Design review of a nanobody against the molybdopterin synthase sulfur carrier subunit

The starting design was a nanobody that lay across the strands of its target, the molybdopterin synthase sulfur carrier subunit, and also reached a short helix and the C-terminal tail. All structures and binding outcomes here were computed, and none was measured.

Target sequence: MDVLYFAWVRERVGRPKDKLETDAETVRDLVNELREKEERYAAAFADLDALRVAVDQELTDFDAPLKNAREVAFFPPMTGG

Starting design: AVQLQASGGGFVQPGGSLRLSCAASGFTDSIVYEGWFRQAPGKEREFVSAILRDDDRAYYADSVKGRFTISRDNSKNTVYLQMNSLRAEDTATYYCAALVEDPYDPYDYNDYWGQGTQVTVSS

Co-folded model of the target and the binder:
Amino acid sequence: MDVLYFAWVRERVGRPKDKLETDAETVRDLVNELREKEERYAAAFADLDALRVAVDQELTDFDAPLKNAREVAFFPPMTGG
Amino acid sequence: AVQLQASGGGFVQPGGSLRLSCAASGFTDSIVYEGWFRQAPGKEREFVSAILRDDDRAYYADSVKGRFTISRDNSKNTVYLQMNSLRAEDTATYYCAALVEDPYDPYDYNDYWGQGTQVTVSS
């Protein structure tokens, strides 16, 4: 599975993507695993309301299932102008 | 600052197609992604689609995936939304928007919005 980071998420994590294998069942479970990797991941994912997520190029929420997912992307929201 | 000009809306029968355009001008080099949102009367504005500047990755709401295609022409600083198989529930004002990184602070982002263009799907 590829995990992609964009904009300030990429800057906080320190890399544009990770390739990893995971048993996480949902996006939220994956986020919890990423938070435990390094301190900068915990900082990047501290407030999930400040993030948007897409699974296999479909915008979704953090309760979305990851079964057979090839790609998860995290990026900032648009705040509504 | 970035200015966005949305166009291409209109009246169409169910099953029809429209192509929306969003032309960007101003300080467009700092755009991170552009997207389309829509709002029907009495409803909250909802995400439709987005396209990233760096690698043209496209993202879609579940309700439009497979029917709508977002694309970008970098030579014209223009993003398109090709809407096929239109349904009555696609009736809304469509807004384009851009998320822009501050050139002096990579943690500071602002979004800019165009005026809406009306799409009406009715028999």

Numbering is sequential along each chain and follows no antibody scheme. From the binder's CDR2, Leu52, Arg57 and Tyr59 faced the target's strands, while Asp54 paired with target Arg10. From CDR3, Tyr107 and Tyr109 met the helix. Binder Tyr33, Phe37, Ala97, Leu99 and Asp111 gathered around Met78 in the target's tail. Every replacement was made in the binder, and each candidate was compared with the template, meaning the best design at that point.

With Arg57His/Ala97Tyr introduced, the predicted affinity for the target fell. Arg57 had rested against target Leu4 and formed a salt bridge with target Glu71, while Ala97 had touched target Met78. The candidate could not be placed reliably. A tyrosine may have crowded the space around the methionine, but neither replacement was tried alone.

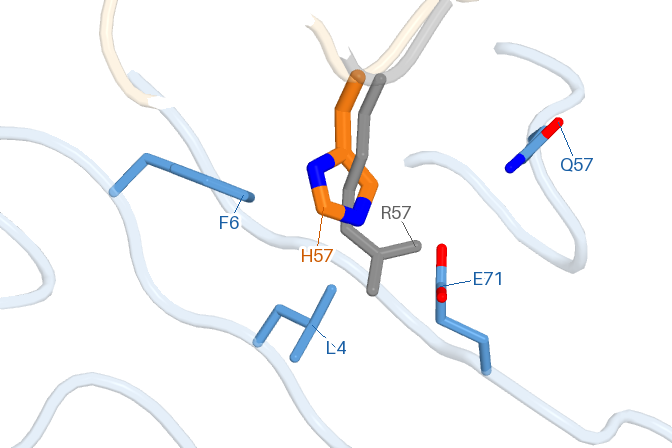
Arg57His, with the old side chain in gray, the new one in orange, and target Leu4, Phe6, Gln57 and Glu71 in blue. These views use one predicted model apiece and draw its polar contacts as dashes; the text follows the consensus of the predictions, so the two can differ.

Candidate Tyr59Leu/Leu99Tyr behaved in the predictions as a binder equivalent to the template. Leu59 kept the tyrosine's contact with target Gln57 but exchanged target Ala54 and Ala73 for Phe75. In CDR3, Tyr99 retained target Pro76 and Met78 and added Ala7. Both replacements may have been tolerated, or their effects may have cancelled.

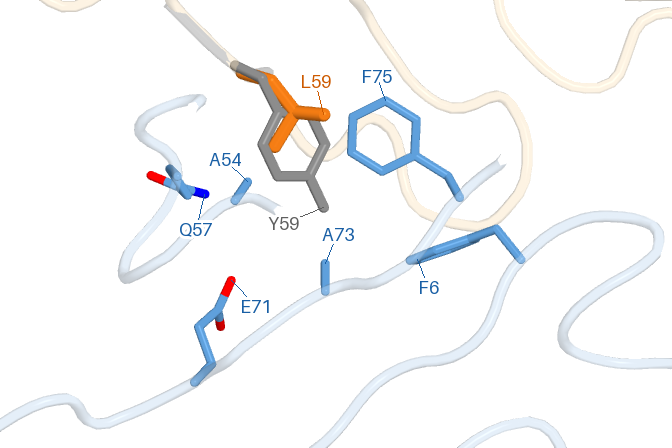
Tyr59Leu among target Ala54, Gln57, Ala73 and Phe75.

Tyr107Phe left predicted binding essentially where it was. The phenylalanine lay against target Glu11 and Arg12, as the tyrosine had, and also reached Trp8. The hydroxyl therefore seemed to contribute little at this helix.

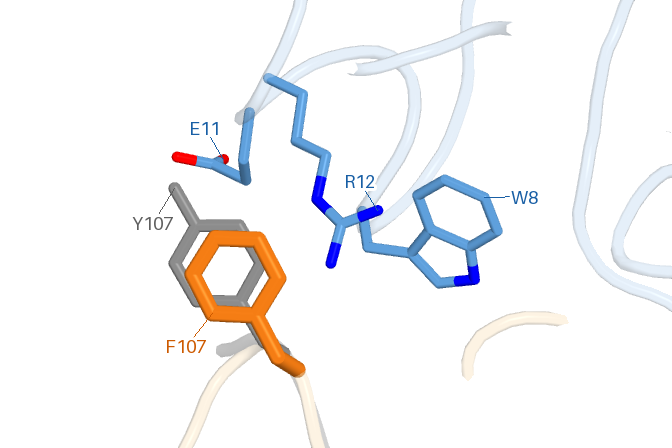
Tyr107Phe beside target Trp8, Glu11 and Arg12.

The Tyr107Gly/Asp108Lys candidate was predicted to bind about as strongly as the template. Removing the ring reduced the packing on target Glu11 and Arg12 to a glancing contact with Glu11, and binder position 108 made no lasting contact with either charge. This suggested that the template depended little on these CDR3 side chains.

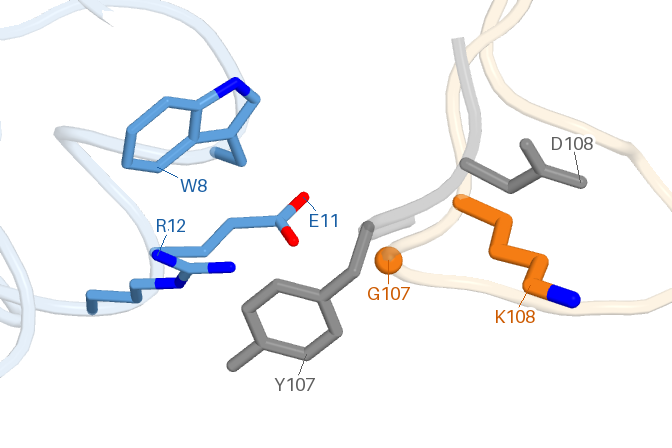
Tyr107Gly/Asp108Lys with target Trp8, Glu11 and Arg12.

With Pro106Tyr/Asp111Tyr in CDR3, computed affinity dropped. Pro106 had only brushed target Trp8 and Glu11. Asp111 had been far more involved, packing against target Met78 and Thr79 and hydrogen bonding to the Thr79 side chain and the backbone from Thr79 to Gly81. No dependable pose emerged. Disruption at the tail was a plausible cause, though this pair alone could not establish it.

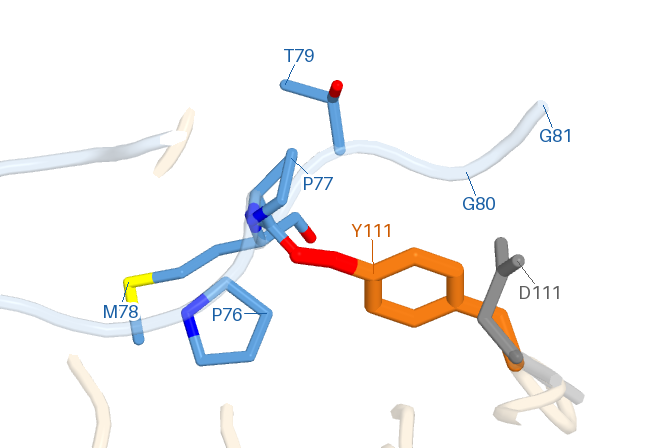
Asp111Tyr beside the target's tail, from Pro76 to Gly81.

Candidate Tyr59Trp was modelled as a match for the template. The larger ring kept target Ala54, Gln57 and Ala73 and added Phe75, while binder Asp54 lost its salt bridge with target Arg10. The strand surface apparently had room for tryptophan, with no net benefit.

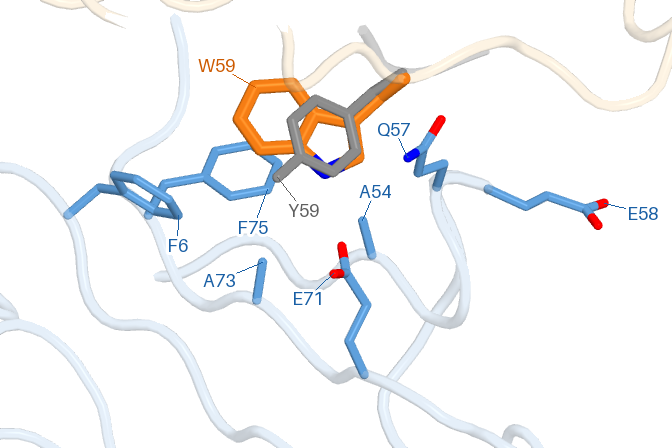
Tyr59Trp among target Ala54, Gln57, Ala73 and Phe75.

Tyr33Leu pushed predicted binding downward. This CDR1 tyrosine had packed against target Phe75 and Met78 and hydrogen bonded to the backbone of Pro76 and Met78. With leucine, the binder's placement became uncertain. Leucine is hydrophobic but has neither a flat ring nor a hydroxyl, so the loss probably reflected poorer packing, missing hydrogen bonds or both.

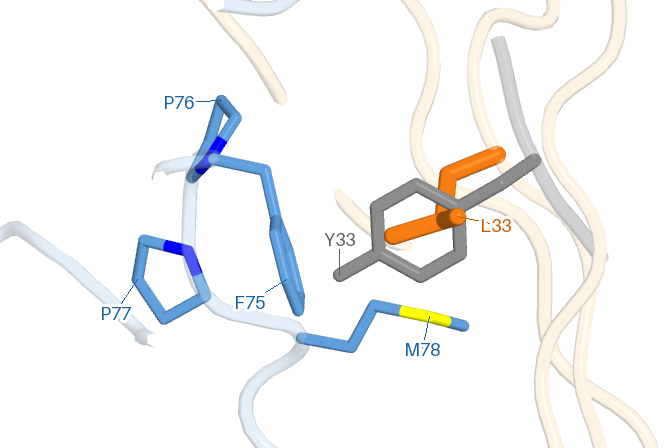
Tyr33Leu with target Phe75, Pro76, Pro77 and Met78.

The Arg57Leu/Tyr107Phe candidate was expected to bind about as well as the template. Leu57 gave up the salt bridge with target Glu71 and only grazed the nearby surface, while Phe107 again covered target Trp8, Glu11 and Arg12. The salt bridge appeared dispensable, as exposed ion pairs often are because water competes for both charges.

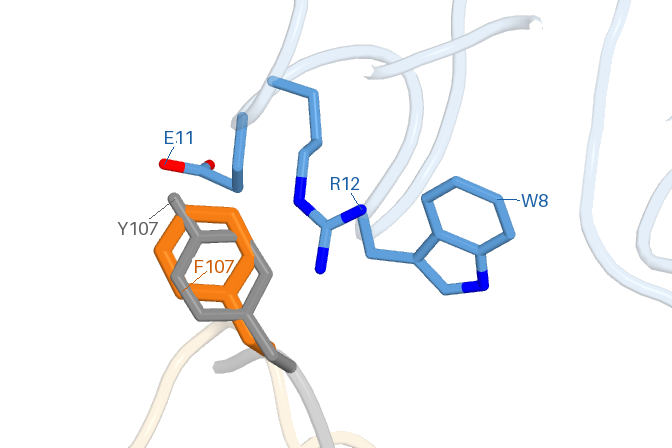
Tyr107Phe near target Trp8, Glu11 and Arg12.

With Arg57Glu introduced, predicted affinity held steady. The glutamate lost the arginine's contact with target Leu4 and put a negative charge near its former partner, Glu71, but it hydrogen bonded to target Gln57. Tolerance of a charge reversal strengthened the inference that this position did not need a positive residue.

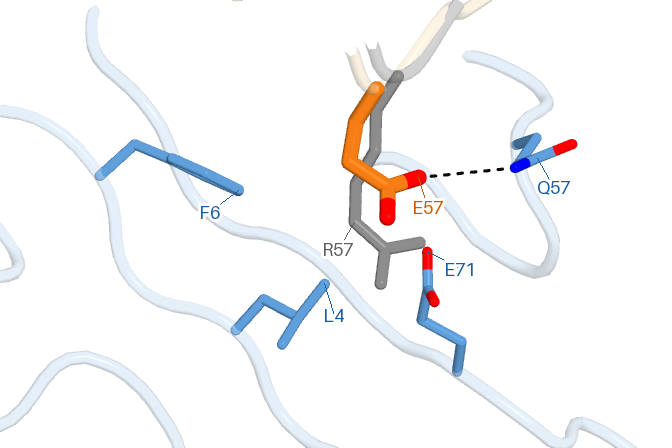
Arg57Glu with target Leu4, Phe6, Gln57 and Glu71.

Candidate Tyr109Val came out level with the template in the predictions. The tyrosine had lain against target Ala7 and Trp8 and hydrogen bonded to the Trp8 backbone, whereas valine scarcely reached Trp8. Those contacts at the start of the helix seemed to matter less than their appearance implied.

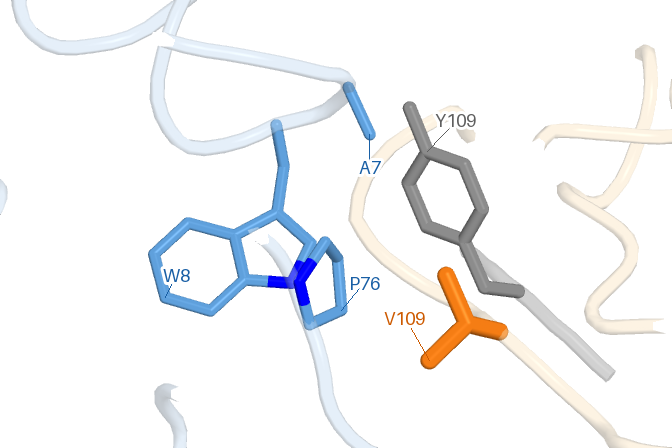
Tyr109Val beside target Ala7, Trp8 and Pro76.

Leu52Phe pushed predicted binding sharply upward. Leucine had touched only target Phe6, while phenylalanine reached both Phe6 and Phe75. Elsewhere, binder Tyr59 gained contact with target Phe6, and binder Lys65 with target Glu58. The larger ring probably completed an aromatic cluster over the strands and buried more nonpolar surface. This candidate became the template.

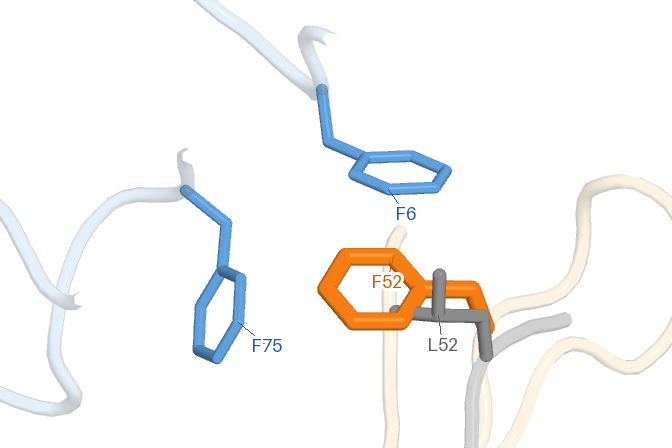
Leu52Phe with target Phe6 and Phe75.

The Ala58Tyr/Tyr107Asn candidate was predicted to bind less strongly than the new template. In CDR2, Tyr58 kept the backbone hydrogen bond to target Gln57 and added packing there, while Asn107 lost hold of target Glu11 and Arg12. Binder Asp55 and Lys65 gained salt bridges with target Arg10 and Glu58, respectively. The contacts did not clearly explain the decline, especially as glycine had earlier been tolerated at position 107.

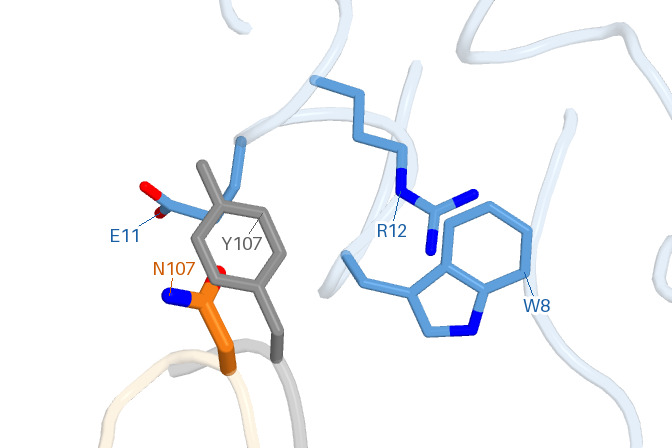
Tyr107Asn beside target Trp8, Glu11 and Arg12.

With Tyr107Phe introduced into the Phe52 template, computed affinity stayed about the same. Either ring rested on target Glu11 and Arg12, which again suggested little role for the hydroxyl.

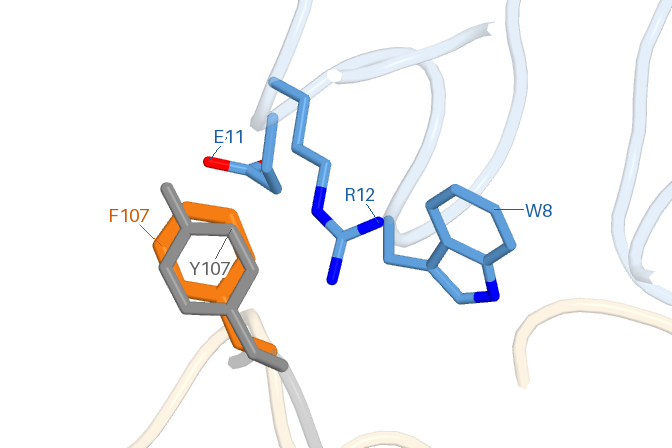
Tyr107Phe with target Trp8, Glu11 and Arg12.

Candidate Asp111Tyr behaved in the predictions as a severely compromised binder. The aspartate had hydrogen bonded along target Thr79, Gly80 and Gly81, and with tyrosine no convincing arrangement of the complex was found. This time the replacement stood alone, showing that it was sufficient for a loss. A bulky ring probably could not fit where the tail's backbone ran close to the binder.

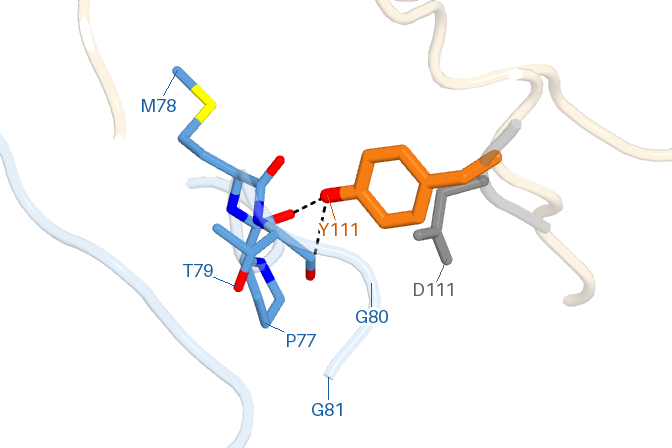
Asp111Tyr near target Met78, Thr79, Gly80 and Gly81.

Val32Ala/Arg57Pro moved predicted binding upward. In CDR1, alanine kept only a trace of the valine's contact with target Ala7. Pro57 stayed against target Phe6 but gave up Leu4 and the Glu71 salt bridge, and binder Tyr109 lost its hydrogen bond to the target Trp8 backbone. These losses did not account for a gain. Proline may have stiffened CDR2 in a useful shape, but neither replacement was isolated. Both were carried into the template.

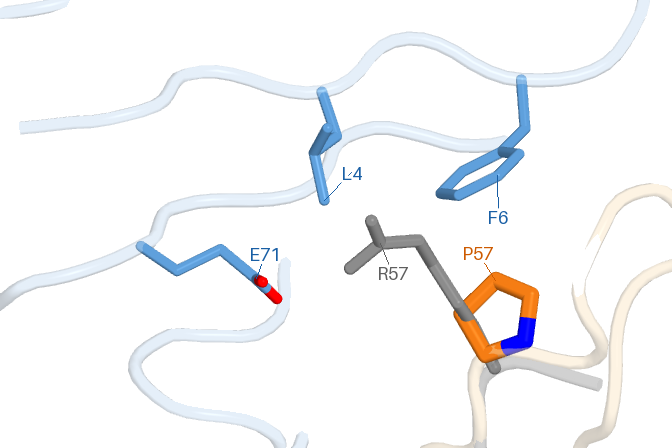
Arg57Pro beside target Leu4, Phe6 and Glu71.

The Tyr107Phe/Asp111Ser candidate was predicted to bind more strongly than that template. Phe107 preserved the contacts with target Glu11 and Arg12. Ser111 packed against target Met78 and Thr79 and, of the aspartate's hydrogen bonds, kept only that to the Thr79 backbone. Binder framework residues Arg45 and Trp113 gained hydrogen bonds to the backbone of target Gly81 and Thr79, respectively. A small, neutral serine may have let the tail settle against the framework. Since Tyr107Phe alone had been neutral on earlier templates, serine was the likelier contributor, although it was never tried alone. Both replacements were kept.

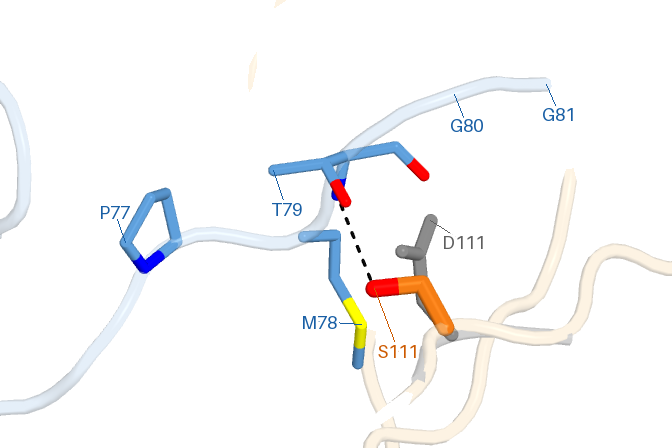
Asp111Ser with target Met78, Thr79, Gly80 and Gly81.

With Leu99Val/Phe107Tyr introduced, predicted affinity fell steeply. Val99 still touched target Met78 but no longer reached Pro76, while the restored Tyr107 met the same helix residues as phenylalanine. Given how little the two rings had differed before, suspicion fell on the shorter, beta-branched valine, which may have left a gap at the base of the target's tail.

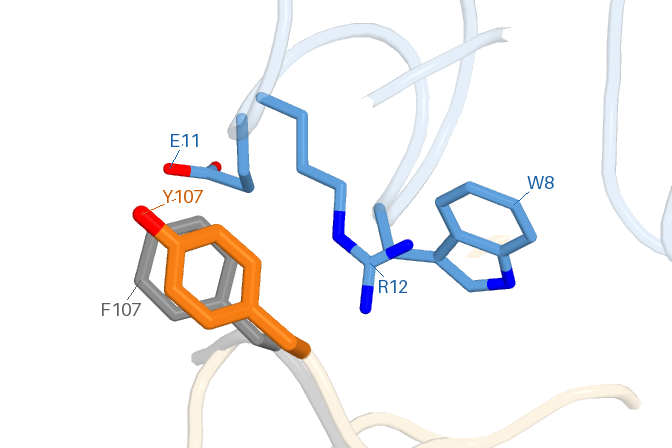
Phe107Tyr beside target Trp8, Glu11 and Arg12.

Candidate Tyr59Phe/Ser111Gln was modelled as a much weaker binder than the template. Phe59 touched the same target residues as the tyrosine. Gln111 kept target Met78 and the bond to the Thr79 backbone but lost its packing on Thr79, and the hydrogen bonds that binder Arg45 and Trp113 had gained disappeared. The longer glutamine may have displaced the tail, though a cost from removing the Tyr59 hydroxyl could not be excluded.

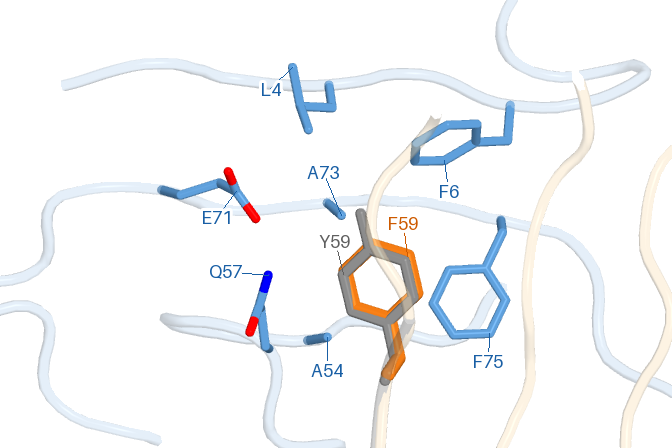
Tyr59Phe among target Phe6, Ala54, Gln57, Ala73 and Phe75.

Phe52Tyr/Ser111Pro drove predicted binding far down. Phe52 had lain against target Phe6 and Phe75, and Ser111 had held Met78 and Thr79 of the tail, but the new complex was too uncertain for contacts to be assigned. A hydroxyl could be costly to bury in the aromatic cluster, while proline cannot donate a hydrogen bond and restricts the backbone. Either or both could have been responsible.

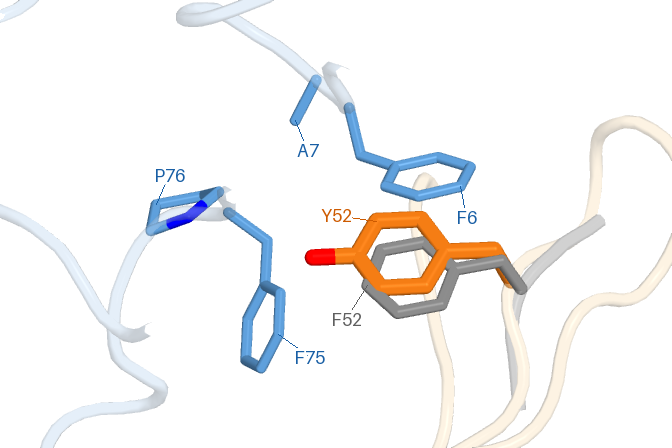
Phe52Tyr with target Phe6, Ala7, Phe75 and Pro76.

The best design overall carried Val32Ala/Leu52Phe/Arg57Pro/Tyr107Phe/Asp111Ser. It was predicted to bind far better than the starting design, and its interface was modelled with confidence.

Final design: AVQLQASGGGFVQPGGSLRLSCAASGFTDSIAYEGWFRQAPGKEREFVSAIFRDDDPAYYADSVKGRFTISRDNSKNTVYLQMNSLRAEDTATYYCAALVEDPYDPFDYNSYWGQGTQVTVSS

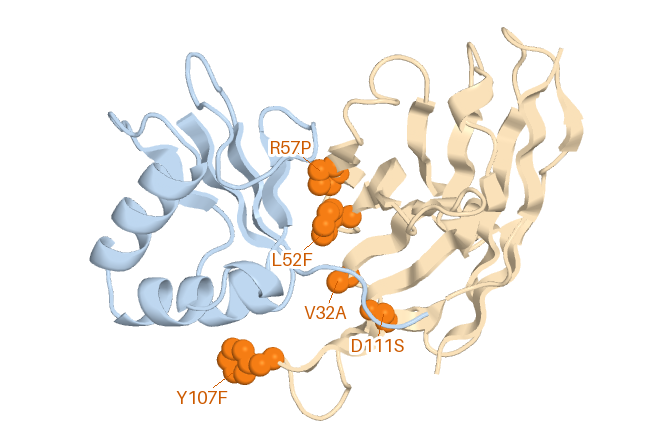
The whole final complex, with the target in pale blue, the binder in pale orange and the side chains that differ from the start as orange spheres.

The predictions favored a binder that covered the target's Phe6 and Phe75 with aromatic rings and fitted closely around its Met78 and the adjoining tail. On the strands, phenylalanine at binder position 52 gave the clearest single gain, with Tyr59 packed alongside. Binder position 57 needed no salt bridge, and proline there was favored together with Ala32. At the tail, the preferred binder residues were Tyr33 for packing and backbone hydrogen bonding, a small Ala97, a side chain at 99 long enough to reach target Pro76, and a small polar residue at 111, with serine doing best alongside Phe107. Binder positions 107 and 109, facing the helix, were generally more forgiving.

The predictions argued most directly against leucine at binder position 33 and tyrosine at 111. Evidence from paired replacements also counselled caution with bulk at 97, valine at 99, glutamine or proline at 111, an added hydroxyl at 52, a missing one at 59, and the combination of Tyr58 with Asn107.